# A minibinder against the SUI1-related protein of Richelia

The site on the SUI1-related translation initiation factor of Richelia poses a chemical problem: it offers little large hydrophobic surface. Its helices, strands and loops present mostly lysine, threonine, glutamine and glycine, so a binder must compete with water for flexible polar side chains and exposed backbone.

Target sequence: MASSNSKSYENITVYSEFGSHKQTRQEKANPDLSPEKQHLQIQGTRTGRKGKTVTIVTGFQTNPDNLQALLKQLKTQCGTGGTVKDNTIEIQGEQKQKILTILEKKGYKVKITSS

Starting binder sequence: NENENENERESERERERRRREIRRLIQYILRLVRQGRGTRRQYRRLIRRLIRLLEENEDDDDMPEPEAILDLLEDNGAPPFVIRALREAIEAAQ

This is the structural model for those sequences.
């Protein structure tokens, strides 16, 4: 019987679970107003090529990193997409009342305005 | 015409039921991710169901795009195999 041939075996992909590793980012502190001092406006509009409804939040006086953190919270709680543009938060869908409730719980002064 | 009005209201209720189902599924998946729970098979099944529902309701203005689901998963710390399941589900739906 001929001894083993030089056949390559199929590579086994080791799927690793995520590990704990972090890098603490040192951000330069930019003061931002407390929520109670910020007067926000919420309005709905249709944008995009399909006319999708977008909820827009304006009036922030918050540094960019905190605004991005707020965006992530709003997206998660609304279960949809969104972005920050020019110190404004845009959330996909008609979410005016839900976003009002969330922001009021965080201490912001919020009004829904007519579009 | 009362029959036309009733049909429109029934259609709206059905759309709202689909919206609620999709939103509940999104939140359930996000909760599993945040808790670090769920098997690979569970995520594949849940994510495939979600993407199918979104494709079936792609003309609904209030429903997110599949790219928004990717962002949500990443924002909530989803491990790579969950992200892969999402990309595979999106490809299969095309």
């Amino acid at each position: 019987m001929a001894s083993s041939n030089s056949k390559s075996y199929e590579n086994i992909t080791v799927y690793s679970e995520f590990g704990s590793h972090k890098q603490t980012r040192q951000e330069k502190a930019n003061p931002d107003l407390s929520p109670e001092k910020q007067h926000l406006q919420i309005q709905g509009t249709r944008t995009g090529r399909k006319g999708k409804t977008v909820t827009i939040v304006t009036g922030f006086q918050t540094n960019p990193d905190n605004l991005q953190a707020l965006l992530k919270q709003l997206k998660t709680q609304c279960g949809t997409g969104g972005t920050v543009k020019d110190n404004t938060i845009e959330i996909q869908g008609e979410q005016k009342q839900k976003i009002l409730t969330i922001l009021e719980k965080k201490g912001y002064k919020v009004k829904i305005t007519s579009s | 015409n009362e029959n036309e009005n009733e049909n429109e209201r029934e259609s709206e209720r059905e759309r709202e039921r689909r919206r609620r189902e999709i939103r509940r599924l999104i939140q359930y998946i996000l909760r599993l991710v945040r808790q670090g729970r769920g098997t690979r098979r569970q995520y594949r099944r849940l994510i495939r169901r979600l993407i199918r529902l979104l494709e079936e309701n792609e003309d609904d203005d209030d429903m997110p795009e599949p790219e928004a689901i990717l962002d949500l998963l990443e924002d909530n710390g989803a491990p790579p195999f969950v992200i892969r399941a999402l990309r595979e589900a999106i490809e299969a739906a095309q």

All structures and effects on binding here are computational judgments, not measurements. Each step mutates the best design so far, called the template, and is compared with it.

## Helix 1 and the central loop

Step 1, Gln27→Asn in binder helix 1, is predicted to reduce binding sharply. Gln27 hydrogen bonds to the backbone of target Thr76, whereas the variant cannot be placed reliably on the target. Asparagine has the same amide on a shorter side chain, which suggests that reach matters here.

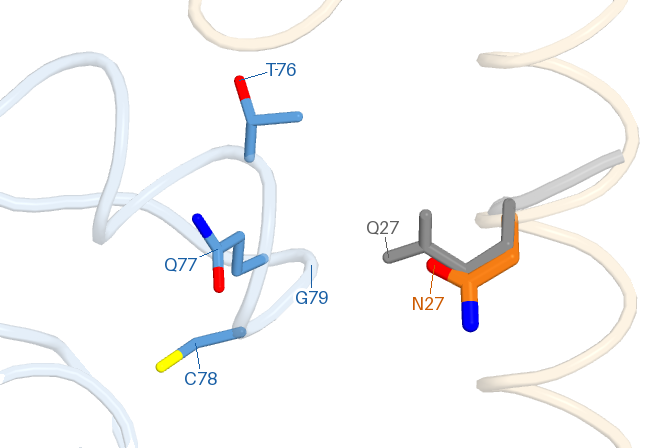
Gln27→Asn, with the old side chain gray, the new one orange, and target Thr76, Gln77, Cys78 and Gly79 blue. Only one of the repeated predictions is pictured each time, with dashes for its possible hydrogen bonds; the discussion ignores those that don't recur across predictions.

In step 2, with Pro64→Thr in the binder's loop, the modelled interaction suffers. Pro64 rests against target Thr80, and the threonine variant has no well-defined binding mode. The ring may supply both a small nonpolar contact and a restraint on the loop. The starting design remains the template.

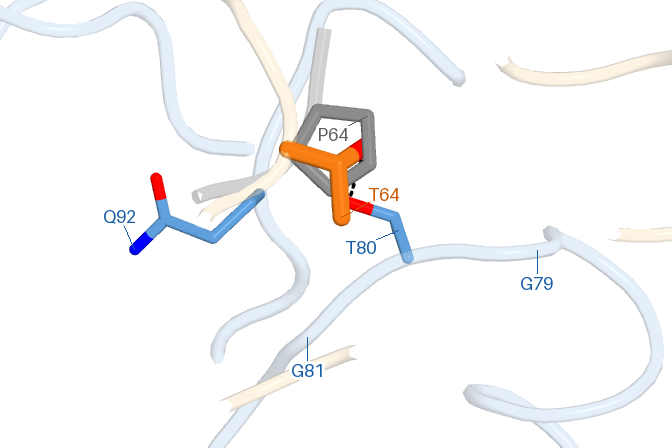
Pro64→Thr beside target Gly79, Thr80, Gly81 and Gln92.

With Asp61→Pro in the same loop, step 3, affinity is expected to increase. Asp61 forms a salt bridge with target Arg46 and touches target Lys52. Proline gives up the charge but lies against both residues, and its backbone hydrogen bonds to that of target Thr53. Binder Asp62 also gains a hydrogen bond to Thr53, and the backbone of binder Glu65 gains one to target Gln92. A stiffer loop plausibly lines up better with the target's strands. Pro61 is carried forward.

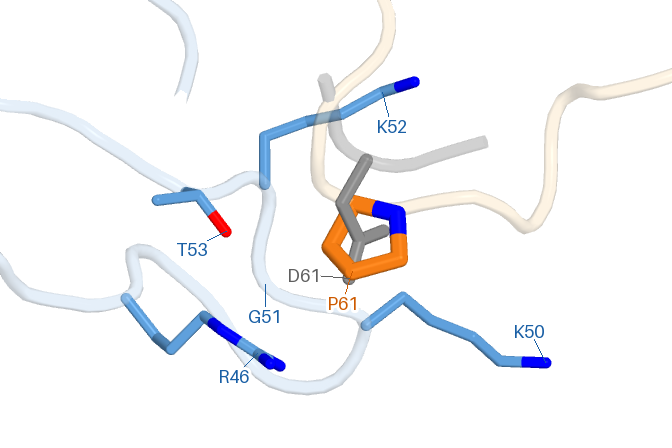
Asp61→Pro near target Arg46, Lys52 and Thr53.

## Helix 3 and the adjoining loop

Step 4, Leu72→Gln in binder helix 3, greatly reduces predicted binding. The leucine nestles among target Lys75, Thr76, Gly79 and Thr80, where a helix runs into a loop. With glutamine, no dependable complex emerges, perhaps because an amide there would shed water without finding a partner.

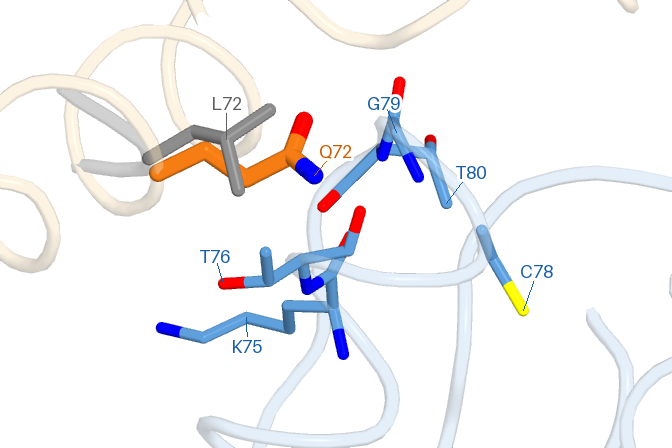
Leu72→Gln, laid onto the earlier pose, with target Lys75, Thr76, Gly79 and Thr80.

Step 5 combines Leu72→Trp and Asp75→Glu in helix 3, and the computed interaction suffers severely. In the template, binder Asp75 touches target Lys72 and forms a salt bridge with target Lys75, beside the leucine's patch. The variant's position is uncertain. Tryptophan may be too bulky, or glutamate may misplace the charge, but the two effects cannot be separated.

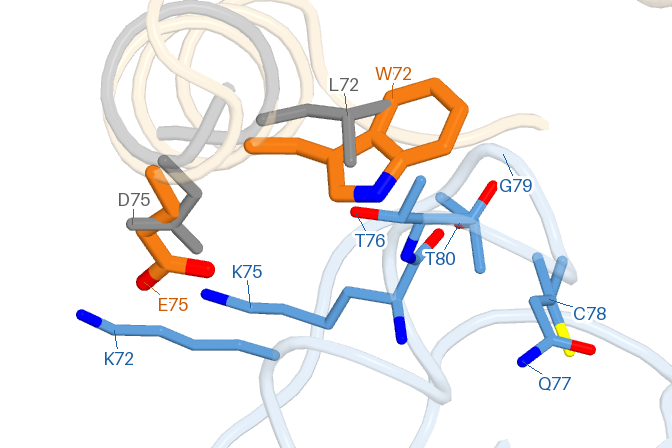
Leu72→Trp and Asp75→Glu, laid onto the earlier pose, with target Lys72, Lys75, Thr76 and Thr80.

Given Glu65→Lys and Leu72→Gln together in step 6, affinity is expected to fall steeply. Glu65, in the binder's loop, lies against target Lys52, so a lysine there could be repelled. No trustworthy placement is found. Because Leu72→Gln is already very damaging alone, this step says little about position 65.

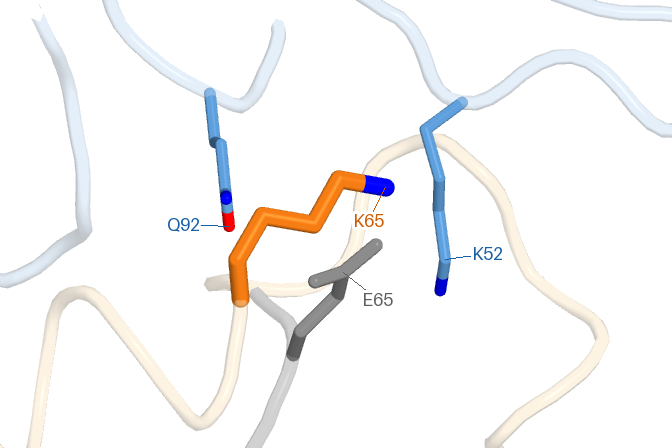
Glu65→Lys, laid onto the earlier pose, with target Lys52 and Gln92.

Step 7 pairs Asp60→His in the loop with Ala68→Val in helix 3, and reduces predicted binding. His60 keeps the backbone hydrogen bond to target Lys52, and Val68 presses against target Thr80 and Gly81, which alanine only grazes. However, binder Pro61 loses its contacts with target Arg46 and Thr53, binder Glu65 loses its bond to target Gln92, and binder Asp62 approaches target Gly93 and the like-charged Glu94. The loop appears to shift, and either mutation could be responsible. The template still carries only Asp61→Pro.

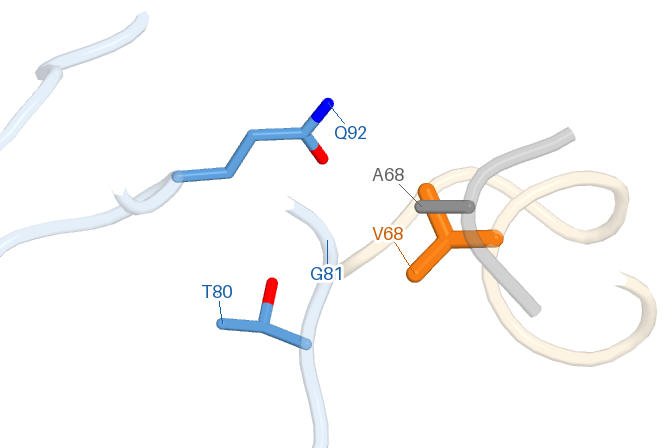
Ala68→Val beside target Thr80, Gly81 and Gln92.

## Helix 1 near target Cys78

In step 8, with Arg23→His in binder helix 1, the modelled interaction benefits greatly. Arginine makes no lasting contact with the target. Histidine settles against target Cys78 and hydrogen bonds to its backbone and to target Lys98. A compact, largely neutral ring probably suits the neighborhood of a lysine better than a long cation does. Although binder Met63 loses a backbone hydrogen bond to target Lys52, His23 joins the template.

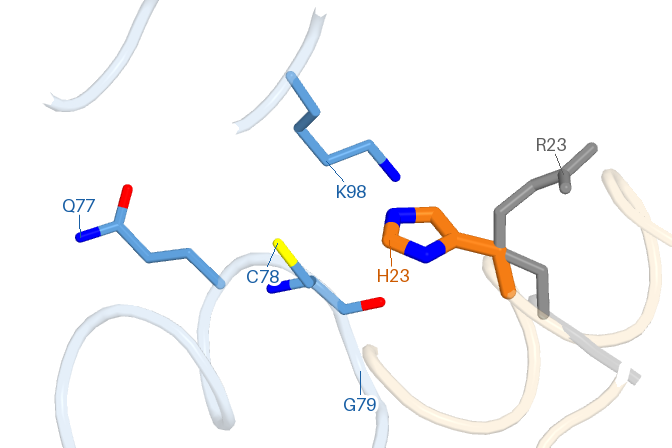
Arg23→His with target Gln77, Cys78, Gly79 and Lys98.

## The loop along the target's strands

Step 9, Met63→Glu, is predicted to reduce binding markedly. Methionine only brushes target Lys52, while Glu63 hydrogen bonds to it through the binder backbone. Elsewhere, binder Pro61 parts from Lys52, binder Asp75 parts from target Lys72, and binder Asp62 nears target Glu94. Another charge may unsettle an already acidic loop, but the contacts do not clearly explain so large a loss.

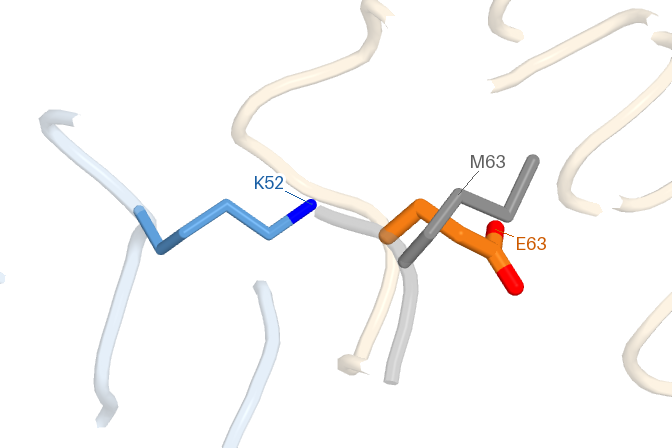
Met63→Glu beside target Lys52.

Step 10 introduces Pro61→Gln and Ala68→Tyr, and the computed interaction suffers heavily. The variant adopts no convincing bound arrangement. Glutamine removes the ring that meets target Arg46 and Lys52, while tyrosine may crowd target Thr80, Gly81 and Gln92. Either could account for the loss.

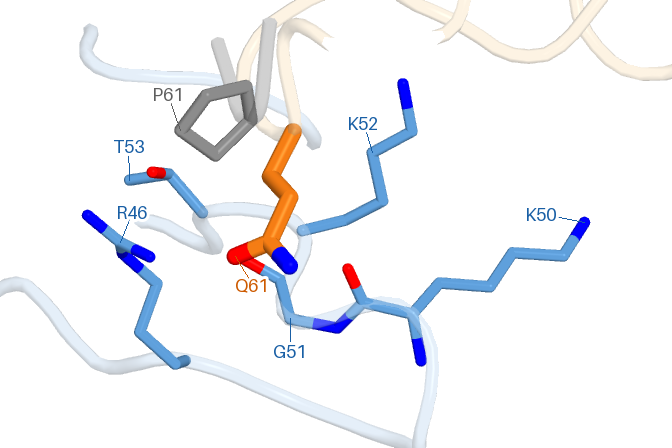
Pro61→Gln, laid onto the earlier pose, with target Arg46, Lys52 and Thr53.

With Glu65→Tyr, step 11, affinity is expected to decrease. In this template Glu65 forms a salt bridge with target Lys50. Tyrosine keeps the backbone bond to target Gln92, spreads over target Arg49, Lys52 and Gln92, and hydrogen bonds to the Arg49 backbone. Binder Glu67 also pairs with Arg49. These gains apparently fail to offset the loss of the Lys50 bridge and of contacts from binder Gln27 and Pro61 to target Gln77 and Lys52. The template is unchanged.

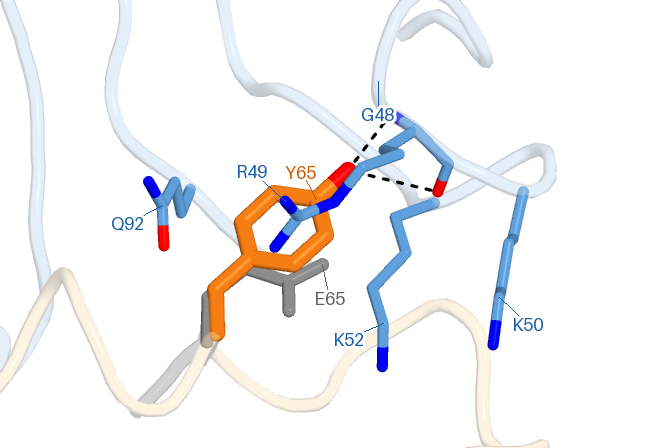
Glu65→Tyr among target Arg49, Lys50, Lys52 and Gln92.

## Helices 2 and 3

Step 12 combines Glu55→Ile in binder helix 2 with Asn76→Gln in helix 3, and the predicted interaction benefits. Position 55 has no persistent target contact before or after, and both amides at binder position 76 hydrogen bond to target Thr76. Elsewhere, binder Met63 and Glu65 gain contacts with target Lys52 as Pro61 loses its own, while binder Gln27 and Pro64 release target Gln77 and Thr80. These exchanges do not readily explain the gain, and neither mutation can be credited alone. Both enter the template.

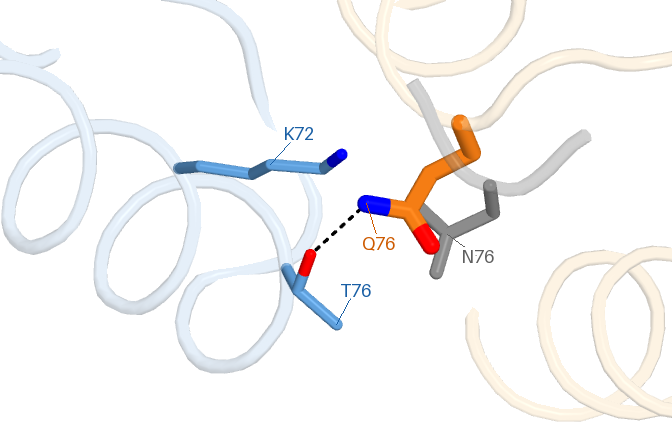
Asn76→Gln beside target Lys72 and Thr76.

Step 13, Leu53→Ile in helix 2, does essentially nothing to predicted binding. Neither isomer steadily engages the target. A backbone hydrogen bond appears between binder Ala68 and target Gly81 without evident benefit, and Leu53 stays.

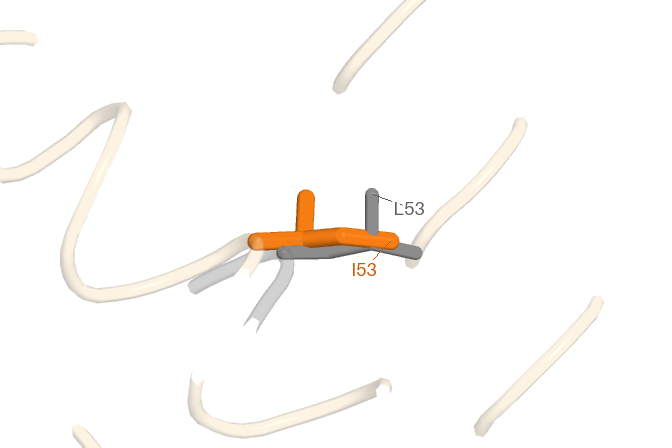
Leu53→Ile, with no target residue near enough to be drawn.

In step 14, with Leu72→His, the modelled interaction suffers badly. Leucine covers target Lys75, Gly79 and Thr80, whereas the histidine variant cannot be positioned with confidence. Together with the glutamine result, this suggests that the patch favors an aliphatic side chain over a polar one of similar size.

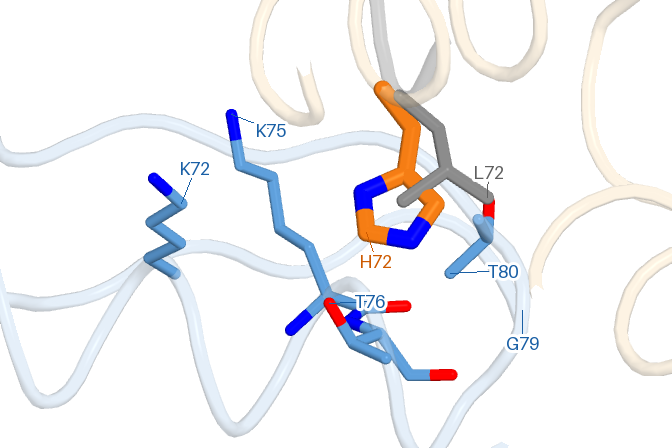
Leu72→His, laid onto the earlier pose, with target Lys75, Thr76, Gly79 and Thr80.

## The loop near target Thr53 and Glu94

With the reversion Pro61→Asp, step 15, affinity is expected to drop considerably. Aspartate does not recover its original salt bridge with target Arg46, and its backbone bonds to that of target Glu94 instead of Thr53. Binder Asp62 also loses Thr53, and binder His23 no longer rests on target Cys78. This supports the inference that proline holds the loop in register.

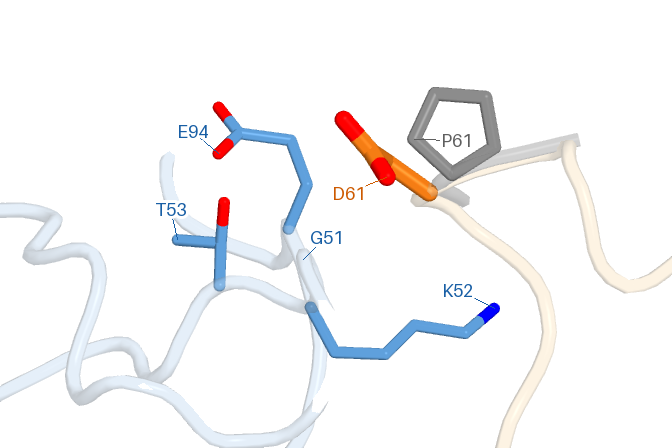
Pro61→Asp, with the old binder laid onto the new pose, near target Lys52, Thr53 and Glu94.

Step 16 pairs Tyr28→Arg in helix 1 with Asp62→Asn in the loop, and reduces computed binding. Asn62 keeps the hydrogen bond to target Thr53 and the contact with target Glu94 while removing the like-charge pairing. Neither residue at binder position 28 makes a sustained target contact. The contacts leave this loss unexplained, and neither mutation is kept.

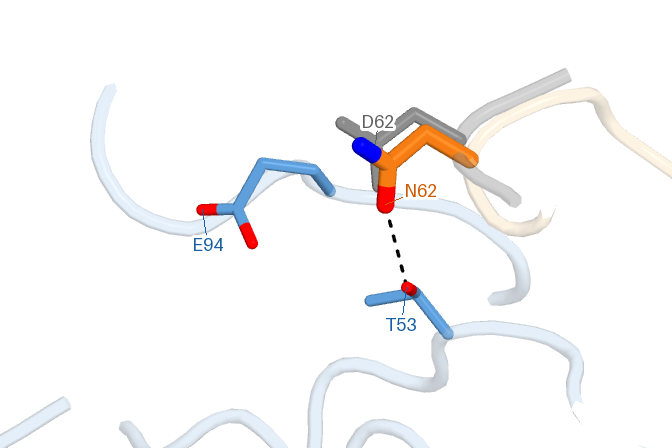
Asp62→Asn beside target Thr53 and Glu94.

## The whole interface

The best design is the template from step 12, which carries Arg23→His, Glu55→Ile, Asp61→Pro and Asn76→Gln. It is predicted to bind far better than the start, with a confidently modelled interface.

Final binder sequence: NENENENERESERERERRRREIHRLIQYILRLVRQGRGTRRQYRRLIRRLIRLLIENEDDPDMPEPEAILDLLEDQGAPPFVIRALREAIEAAQ

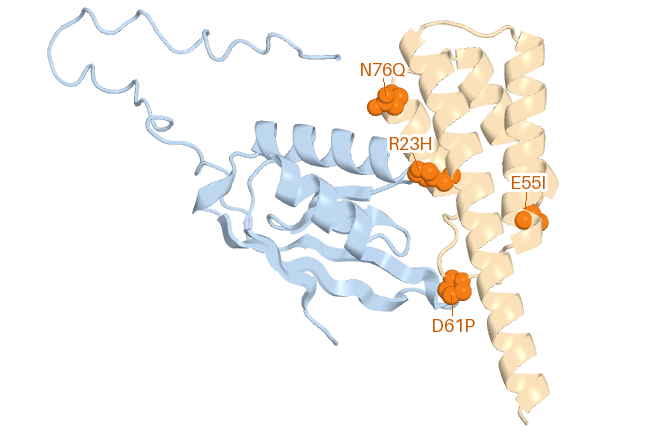
The final complex, with the target pale blue, the binder pale orange, and side chains that differ from the start as orange spheres.

The predictions favor a binder whose helices enclose the target segment from Lys75 to Thr80. On helix 1, that means histidine at 23 against target Cys78 and glutamine at 27, long enough to reach the backbone of target Thr76. On helix 3, it means leucine at 72. Binder Ile26 and Leu30 add nonpolar contacts, Asp71 and Asp75 pair with target Lys75, and Gln76 bonds to target Thr76, although none of these is tested alone.

Along the target's strands, the predictions favor a restrained binder loop that bonds through its backbone, with proline at 61 and 64 and glutamate at 65. They disfavor a shorter amide at 27, polar residues at 72, acids at 61 or 63, and tyrosine at 65. Larger residues at 68 are also suspect, though they appear only in paired mutations.